The target is a probable bacterial nicotinate-nucleotide adenylyltransferase, with the sequence: MYQLQQAIGLLGGTFDPIHFGHLRTALELYQALELAEVRLIPCFQPVHRKLPVASPKHRLAMVQAAIIDEPALKVDDCEIQRKGPSYTIDTLEALHKKLPDTPLCLIMGIDALLGFPSWHRWEDILTLAHLVVAHRPHYQLPQTGIVAQLLKQRLKHNFSAIHECMAGNIILHPVTALDISATDIRKQIAMGRNPRYLLPSAVYQYIEKHGVYSISRI

The starting binder is a nanobody (VHH) of 119 residues: QVQLQESGGGLVQAGGSLRLSCAASGFPISYYRMGWYRQAPGKEREFVAWILGSRLTDYADSVKGRFTISRDNAKNTVYLQMNSLKPEDTAVYYCARPGGAKEGGPAYWGQGTQVTVSS

Predicted complex (target, then binder):
């Protein structure tokens, strides 16, 4: 019988390194929206940011280490394998070829939503994915402009819509907004400080073993 | 309330062309993976083509290069342009929309349109 599969979440990022902020967001949305899984998708080359400090190989290995014991989370290396600038639209097109019956939910923070109209082929993205926006308490949504219009047209309060059609809906969902940044972790490591409890111990063990983010690598 | 109505089938000589249309009502086609399938006498229904978004498409190997799926969101209509037709393309052609992911969600099919390719 021709029918859609349960939707999956996609959390793109540099992951330089992956930390509990990423992991909590992915797991909380997996549970709340009844997703089949969440795929963490490390970029090869970020489009709008400086080059990552850690290599794609290291960033992939750190994501793998972070999720080894959590079956709800997967890693997808498609952007690293494709190389070049990591445009989200290219990732969505590739995933739909492999998963033609699976709705895709593009997970992003509220700040990323505000900049979404600047993304490469952003209107096409809305024809290939739902947007799932990790909401921070007390953040005021825009009242005018393109993002306000998108929210007016597409915001759904019932998440069942992400499982019933392939694309086009926006879900806002509150998450535990951990104030953890990869930049601060890298700075702490460079200063010789211990980043324990900001990221999984397996990730920190990998960082120590391979000398990732040591001052000699800055 | 979801309805799909195919049209444009008929009898055509080998090497000829036909354009099938699928008018949809009760939902906007723009956010669904719309597909064409076909069933020859005594055979199982087989995939022909699908379209998602404005330009993401895929085709069965047997029709690749000869058939083109497209859509017009303003008319809520999906098309299948069939060129270089062969007798093996003779079948009833169905337009389809997937059912939702919920357990037991039905697929939605049109009634089909007959395409007959004479040698």
């Amino acid at each position: 019988m021709y029918q859609l599969q349960q939707a999956i979440g996609l959390l793109g990022g540099t992951f330089d390194p992956i930390h509990f902020g990423h992991l909590r967001t992915a797991l909380e949305l997996y549970q709340a929206l009844e997703l089949a899984e969440v795929r963490l998708i490390p970029c090869f080359q970020p489009v709008h940011r400086k080059l990552p400090v850690a290599s794609p190989k290291h960033r992939l290995a750190m994501v793998q280490a972070a999720i080894i014991d959590e079956p709800a989370l997967k890693v997808d290396d498609c952007e690293i394998q494709r190389k070049g600038p990591s445009y989200t639209i290219d990732t969505l097109e590739a995933l739909h070829k492999k998963l033609p019956d699976t709705p895709l939910c593009l997970i992003m923070g509220i700040d990323a939503l505000l900049g979404f109209p600047s993304w490469h082929r952003w209107e096409d993205i809305l024809t290939l994915a739902h947007l799932v926006v990790a909401h921070r308490p007390h953040y005021q949504l825009p009242q005018t402009g393109i993002v306000a219009q998108l929210l007016k047209q597409r915001l759904k309060h019932n998440f069942s819509a992400i499982h019933e059609c392939m694309a086009g809906n926006i879900i806002l969902h509150p998450v535990t907004a951990l104030d953890i940044s990869a930049t601060d972790i890298r700075k702490q490591i460079a200063m010789g400080r211990n980043p324990r409890y900001l990221l999984p111990s397996a990730v920190y063990q990998y960082i120590e073993k391979h000398g990732v983010y040591s001052i000699s690598r800055i | 309330q979801v309805q799909l109505q195919e049209s444009g089938g008929g009898l055509v000589q080998a090497g000829g062309s036909l354009r099938l249309s699928c008018a949809a009502s009760g939902f906007p086609i723009s956010y669904y993976r719309m597909g064409w399938y076909r069933q020859a006498p005594g055979k199982e229904r087989e995939f022909v083509a699908w379209i998602l978004g404005s330009r993401l498409t895929d085709y069965a190997d047997s029709v690749k290069g000869r058939f083109t799926i497209s859509r017009d969101n303003a008319k809520n209509t999906v098309y299948l342009q069939m060129n270089s037709l062969k007798p093996e393309d003779t079948a009833v052609y169905y337009c389809a929309r997937p059912g939702g992911a919920k357990e037991g969600g039905p697929a939605y099919w049109g009634q089909g349109t007959q395409v007959t390719v004479s040698s």

The site combines the target's N-terminal segment, from Tyr2 to Gln6, with a helix and loop running from Glu93 to Asp101, a helical patch around Thr127 and Leu128, and the stretch from His163 to Asn169. Numbering is sequential along each chain and follows no antibody scheme. Each candidate is compared with the template, meaning the best design so far. All structures and effects described here are computed predictions, and none has been checked by experiment.

The first candidate carries Gly53→His in CDR2, and the predicted effect is strongly negative. The glycine only grazes target Thr127 and Leu128, and with histidine there is no reliable model of the complex. The loop may lie too close to the target to accommodate a ring.

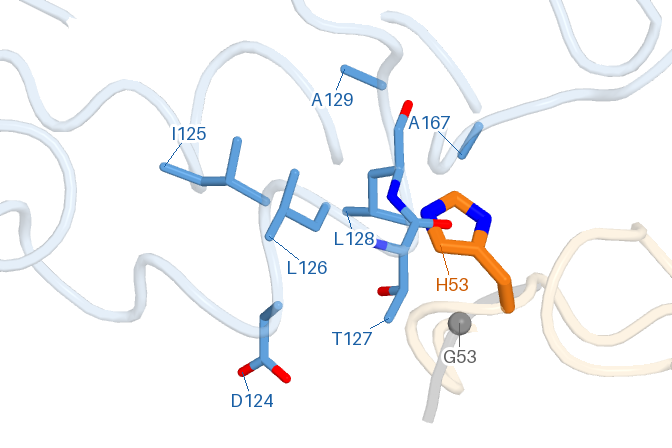
Gly53→His overlaid on the template's pose, with the old residue in gray, the new side chain in orange and target residues, including Thr127 and Leu128, in blue. Throughout, dashed lines are the polar contacts of just the one model drawn; the text follows the consensus of the predictions, so the two can differ.

Arg33→Asn, in CDR1, is predicted to be severely damaging. The arginine forms a salt bridge with target Asp101, rests against Pro100 and hydrogen-bonds to its backbone, while its own backbone bonds to target Tyr2. Asparagine is neutral and probably too short to span this gap, and the candidate finds no dependable placement.

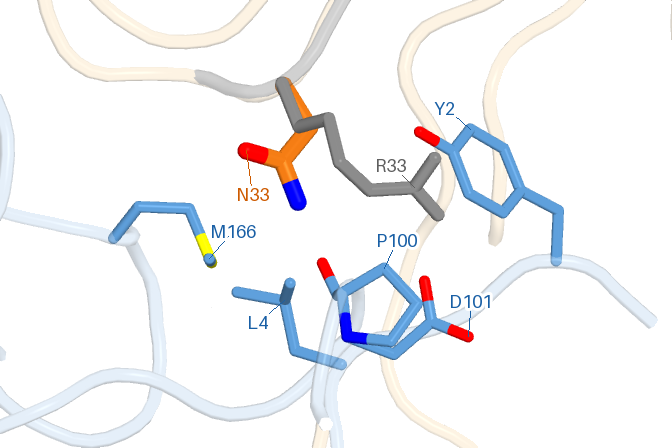
Arg33→Asn overlaid on the template's pose, near target Tyr2, Pro100 and Asp101.

For Pro98→Thr in CDR3, the predicted effect is large and negative. Proline lies against target Tyr2 and Leu4, and the adjacent binder Gly99 pairs with their backbones. Threonine leaves the binding mode uncertain, perhaps because the proline ring both supplies a nonpolar surface and shapes the loop for that pairing.

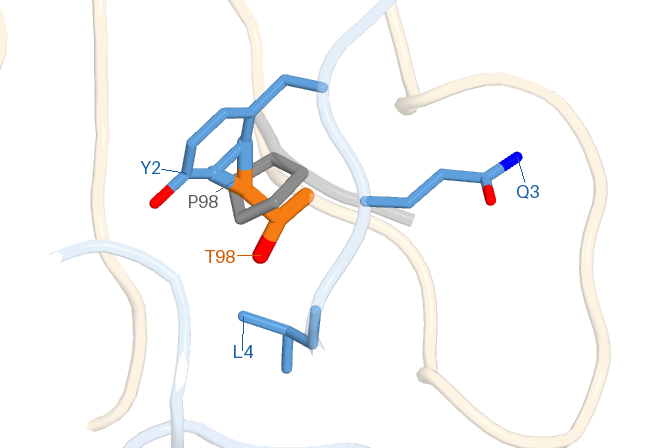
Pro98→Thr beside target Tyr2, Gln3 and Leu4.

The swap Arg33→Tyr is predicted to be highly damaging. Tyrosine is large and can donate a hydrogen bond, but it offers no positive charge to target Asp101. No convincing complex emerges, suggesting that bulk and polarity cannot stand in for arginine.

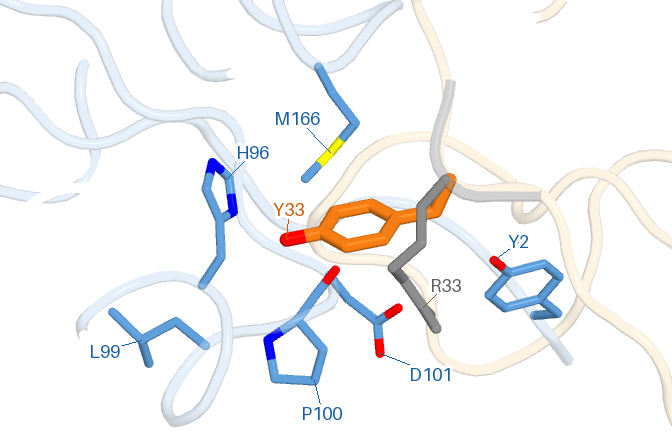
Arg33→Tyr superposed on the template's pose, with target Tyr2, His96, Pro100 and Asp101.

Tyr31→Ile in CDR1 is predicted to be tolerated, with essentially no net change. Tyrosine contacts target Thr127, Ala167 and Gly168 and hydrogen-bonds to Arg154, whereas isoleucine sits against Cys165 and Ala167. The backbone bond to target Met166 survives, and new hydrogen bonds join binder Ser54 to target Asp124 and the backbone of binder Ala101 to target Glu164. These may offset the losses, but without a gain the template keeps its tyrosine.

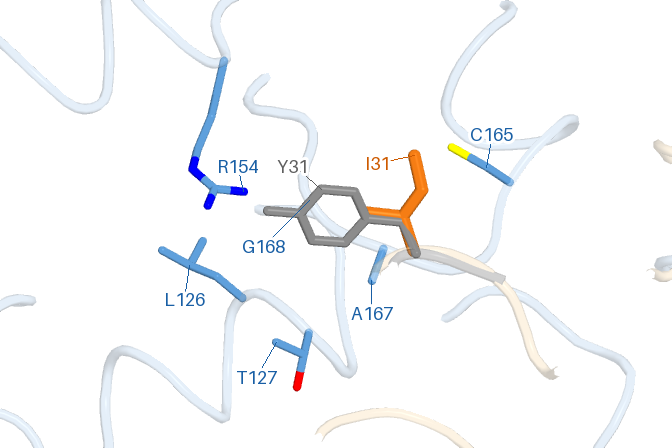
Tyr31→Ile among target Thr127, Arg154, Cys165 and Ala167.

With Leu52→Lys in CDR2, the predicted effect is sharply negative. Leucine nestles against target His96, Leu128 and Met166, a largely nonpolar patch. Burying a charge there would probably be costly, and the lysine candidate cannot be placed with confidence.

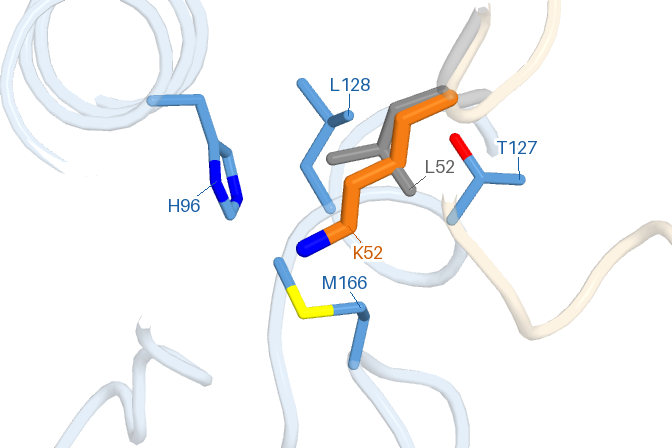
Leu52→Lys overlaid on the template's pose, facing target His96, Leu128 and Met166.

Leu52→Tyr is predicted to be very damaging as well. An aromatic ring could in principle cover the patch that leucine occupies, yet the modelled complex becomes unreliable. The longer, flatter side chain may simply not fit.

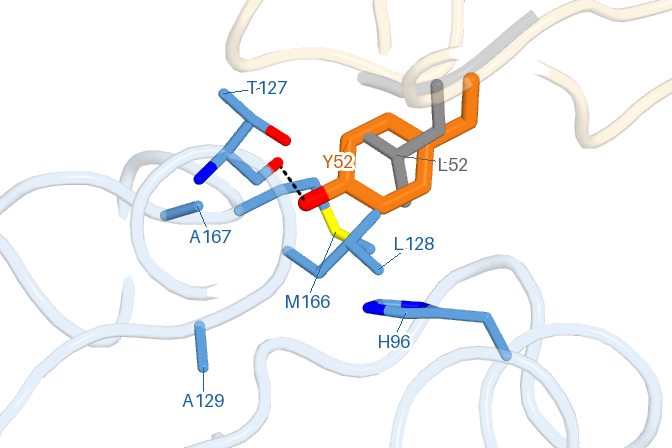
Leu52→Tyr with target His96, Thr127, Leu128 and Met166.

The candidate bearing Pro98→Ile has a strongly negative predicted outcome. Isoleucine is nonpolar enough to suit target Tyr2 and Leu4, but it yields no well-defined binding mode. Proline's contribution therefore seems to depend on its compact shape or its restraint of the backbone.

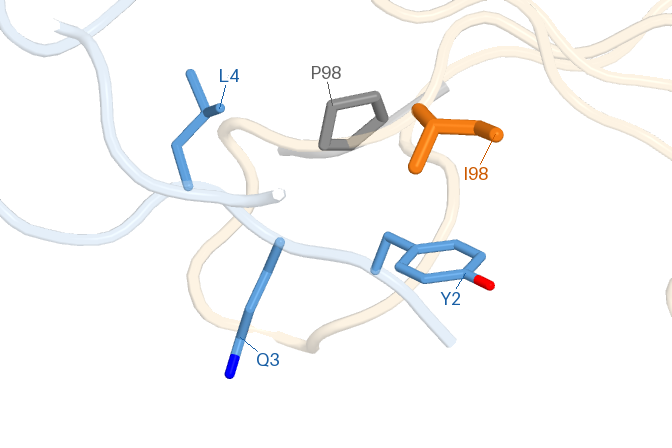
Pro98→Ile next to target Tyr2, Gln3 and Leu4.

Leu52→Ala is predicted to be severely damaging. A methyl group is unlikely to reach across target His96, Leu128 and Met166, and no trustworthy complex is obtained. Taken with lysine and tyrosine, this suggests that the patch selects for both size and nonpolar character.

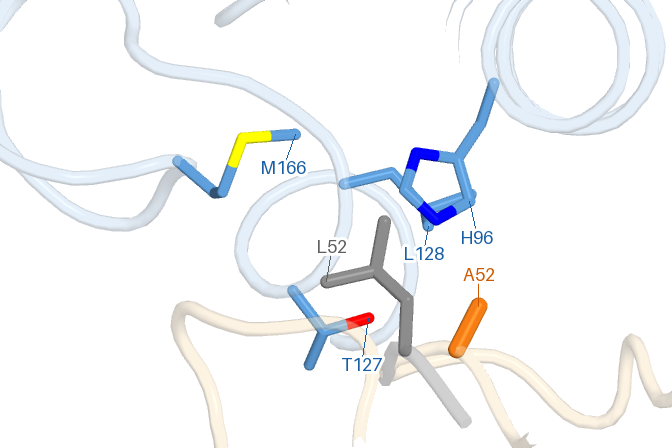
Leu52→Ala opposite target His96, Leu128 and Met166.

The predicted effect of Arg33→Val is heavily negative. Valine can reproduce neither the salt bridge to target Asp101 nor the side-chain hydrogen bond to the Pro100 backbone, and the binder's position becomes uncertain. Like asparagine and tyrosine, it lacks a long arm ending in a positive charge, which is the likely common cause.

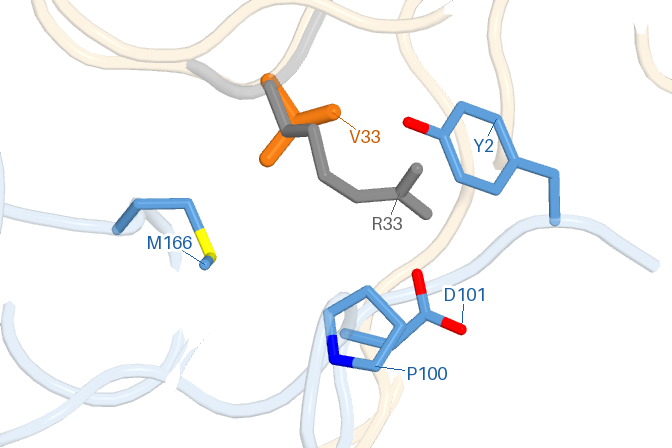
Arg33→Val laid onto the template's pose, near target Tyr2, Pro100 and Asp101.

Gly53→Thr is predicted to be highly damaging. Although smaller than histidine, threonine also gives no credible arrangement on the target. Glycine's faint contact with target Thr127 and Leu128 may conceal a tight space, or the loop may need a backbone conformation that glycine adopts most easily.

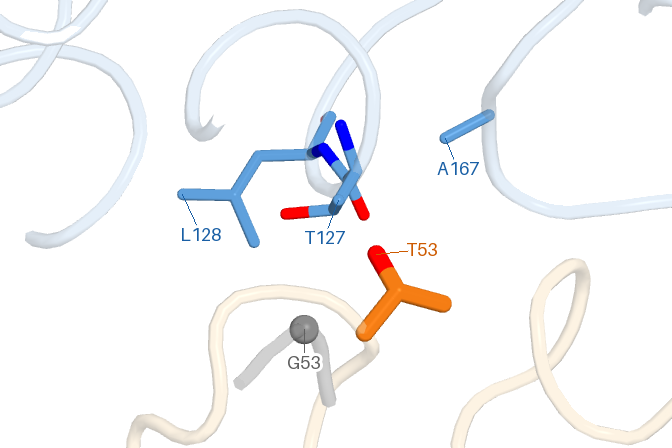
Gly53→Thr superposed on the template's pose, beside target Thr127, Leu128 and Ala167.

One candidate combines Tyr32→Pro in CDR1 with Asp58→Leu in CDR2, and their joint predicted effect is strongly negative. In the template, binder Tyr32 leans on target Cys165, while binder Asp58 only brushes target Lys97. Proline could remove that packing and distort CDR1, but no reliable complex is available to inspect, and neither swap can be blamed alone.

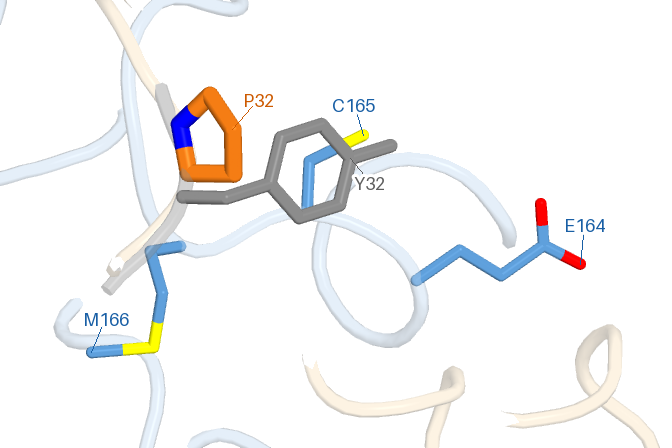
Tyr32→Pro with target Glu164, Cys165 and Met166.

Glu103→Gln in CDR3 is predicted to be advantageous, and this candidate replaces the starting design as the template. Neither residue touches the target consistently, although the neighbouring binder Lys102 gains a contact with target Gln6. Removing a negative charge may let the loop settle differently, which would make the benefit indirect.

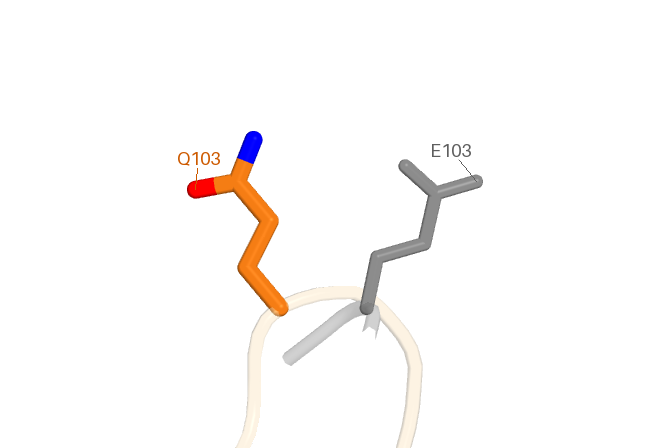
Glu103→Gln, with the earlier binder laid onto the new pose and no target residue close enough to be drawn.

Adding Pro106→Lys, also in CDR3, has a positive predicted effect, so the template now carries both Gln103 and Lys106. Position 106 makes no lasting contact before or after the swap. Elsewhere, the backbones of binder Gly100 and Lys102 gain hydrogen bonds to target Gln3, while the contact with target Gln6 is lost. Releasing the proline's constraint may help the loop follow the target's N-terminal segment, though the added charge could also matter.

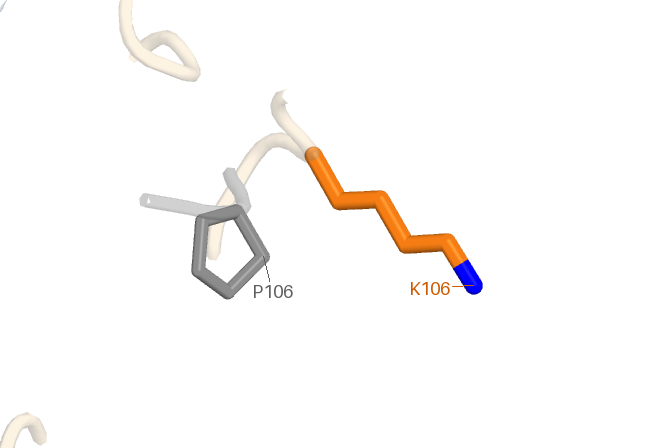
Pro106→Lys, with no target residue near enough to appear.

Together, Tyr31→His in CDR1 and Lys102→Arg in CDR3 are predicted to be advantageous, and both enter the template. In the preceding template, binder Tyr31 touches target Cys165 and Gly168 and pairs with the backbones of Met166 and Ala167. Histidine keeps these interactions, packs against Ala167 and adds a hydrogen bond to its backbone. At binder position 102, the backbone bond to target Gln3 gives way to a salt bridge with Glu34, packing against His163 and Glu164, and a backbone bond to Glu164. Arginine's broad, charged tip plausibly suits these acidic surroundings, but the gain cannot be assigned to either swap separately.

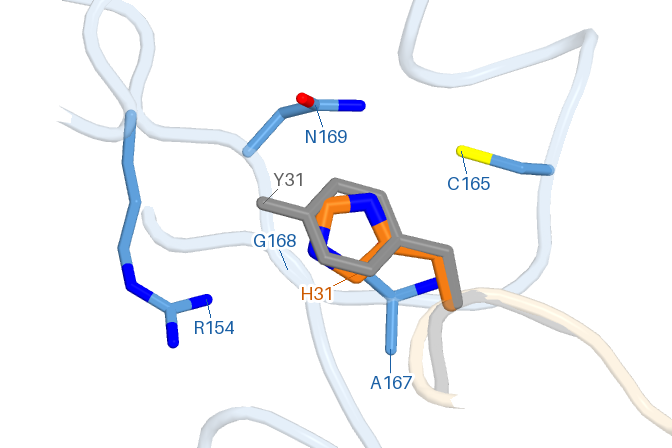
Tyr31→His among target Arg154, Cys165, Ala167 and Gly168.

On this template, Pro98→Tyr is predicted to be severely damaging and is not retained. Tyrosine still meets target Tyr2 but no longer contacts Leu4. Binder Arg33 and Gly99 also lose their backbone hydrogen bonds to target Tyr2, and binder Leu52 parts from target Leu128. These dispersed losses suggest, in keeping with the threonine and isoleucine candidates, that proline helps hold the wider interface in register.

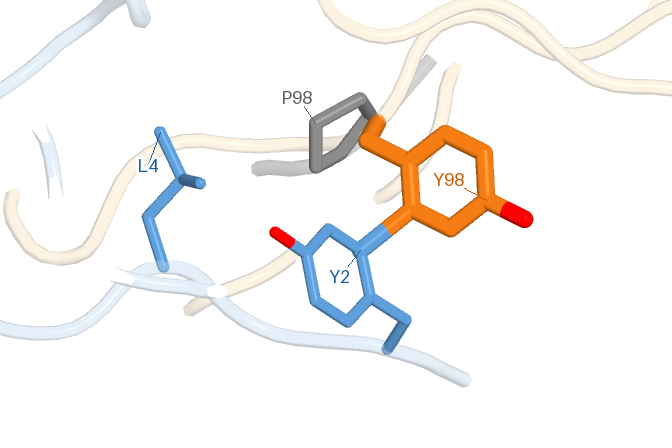
Pro98→Tyr beside target Tyr2 and Leu4.

The best design overall carries Tyr31→His, Lys102→Arg, Glu103→Gln and Pro106→Lys. It is predicted to be far better than the start, and its interface is modelled with confidence. Its sequence is: QVQLQESGGGLVQAGGSLRLSCAASGFPISHYRMGWYRQAPGKEREFVAWILGSRLTDYADSVKGRFTISRDNAKNTVYLQMNSLKPEDTAVYYCARPGGARQGGKAYWGQGTQVTVSS

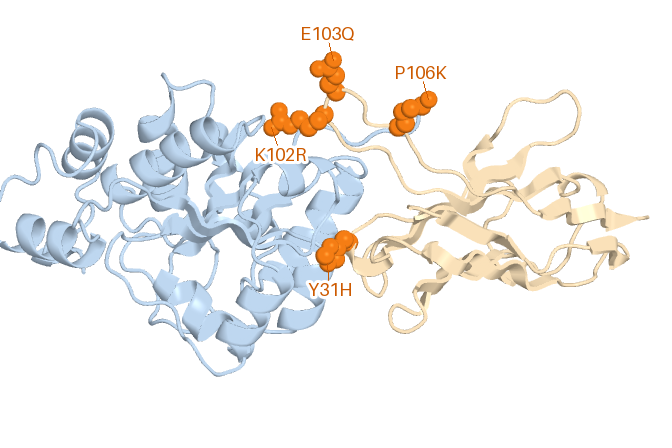
The whole final complex, with the target in pale blue, the binder in pale orange and the side chains that differ from the start as orange spheres.

Against this target, the predictions favor a binder anchored through all three CDRs. Binder position 33 calls for the reach and positive charge of arginine, directed at target Pro100 and Asp101. Position 52 calls for a medium-sized aliphatic side chain, leucine, against target His96, Leu128 and Met166, with glycine beside it at 53. Proline is preferred at 98, where it meets target Tyr2 and Leu4 while binder Gly99 pairs with their backbones. Binder position 31 is more permissive, with tyrosine, isoleucine and histidine all preserving the backbone bond to target Met166.

In CDR3, the models prefer neutral glutamine to glutamate at 103 and lysine to proline at 106, and they favor arginine at 102, near target Glu34, at least in company with binder His31. They argue against removing the charge at 33, placing a charged, aromatic or very small residue at 52, adding a side chain at 53, replacing the proline at 98, or combining proline at 32 with leucine at 58.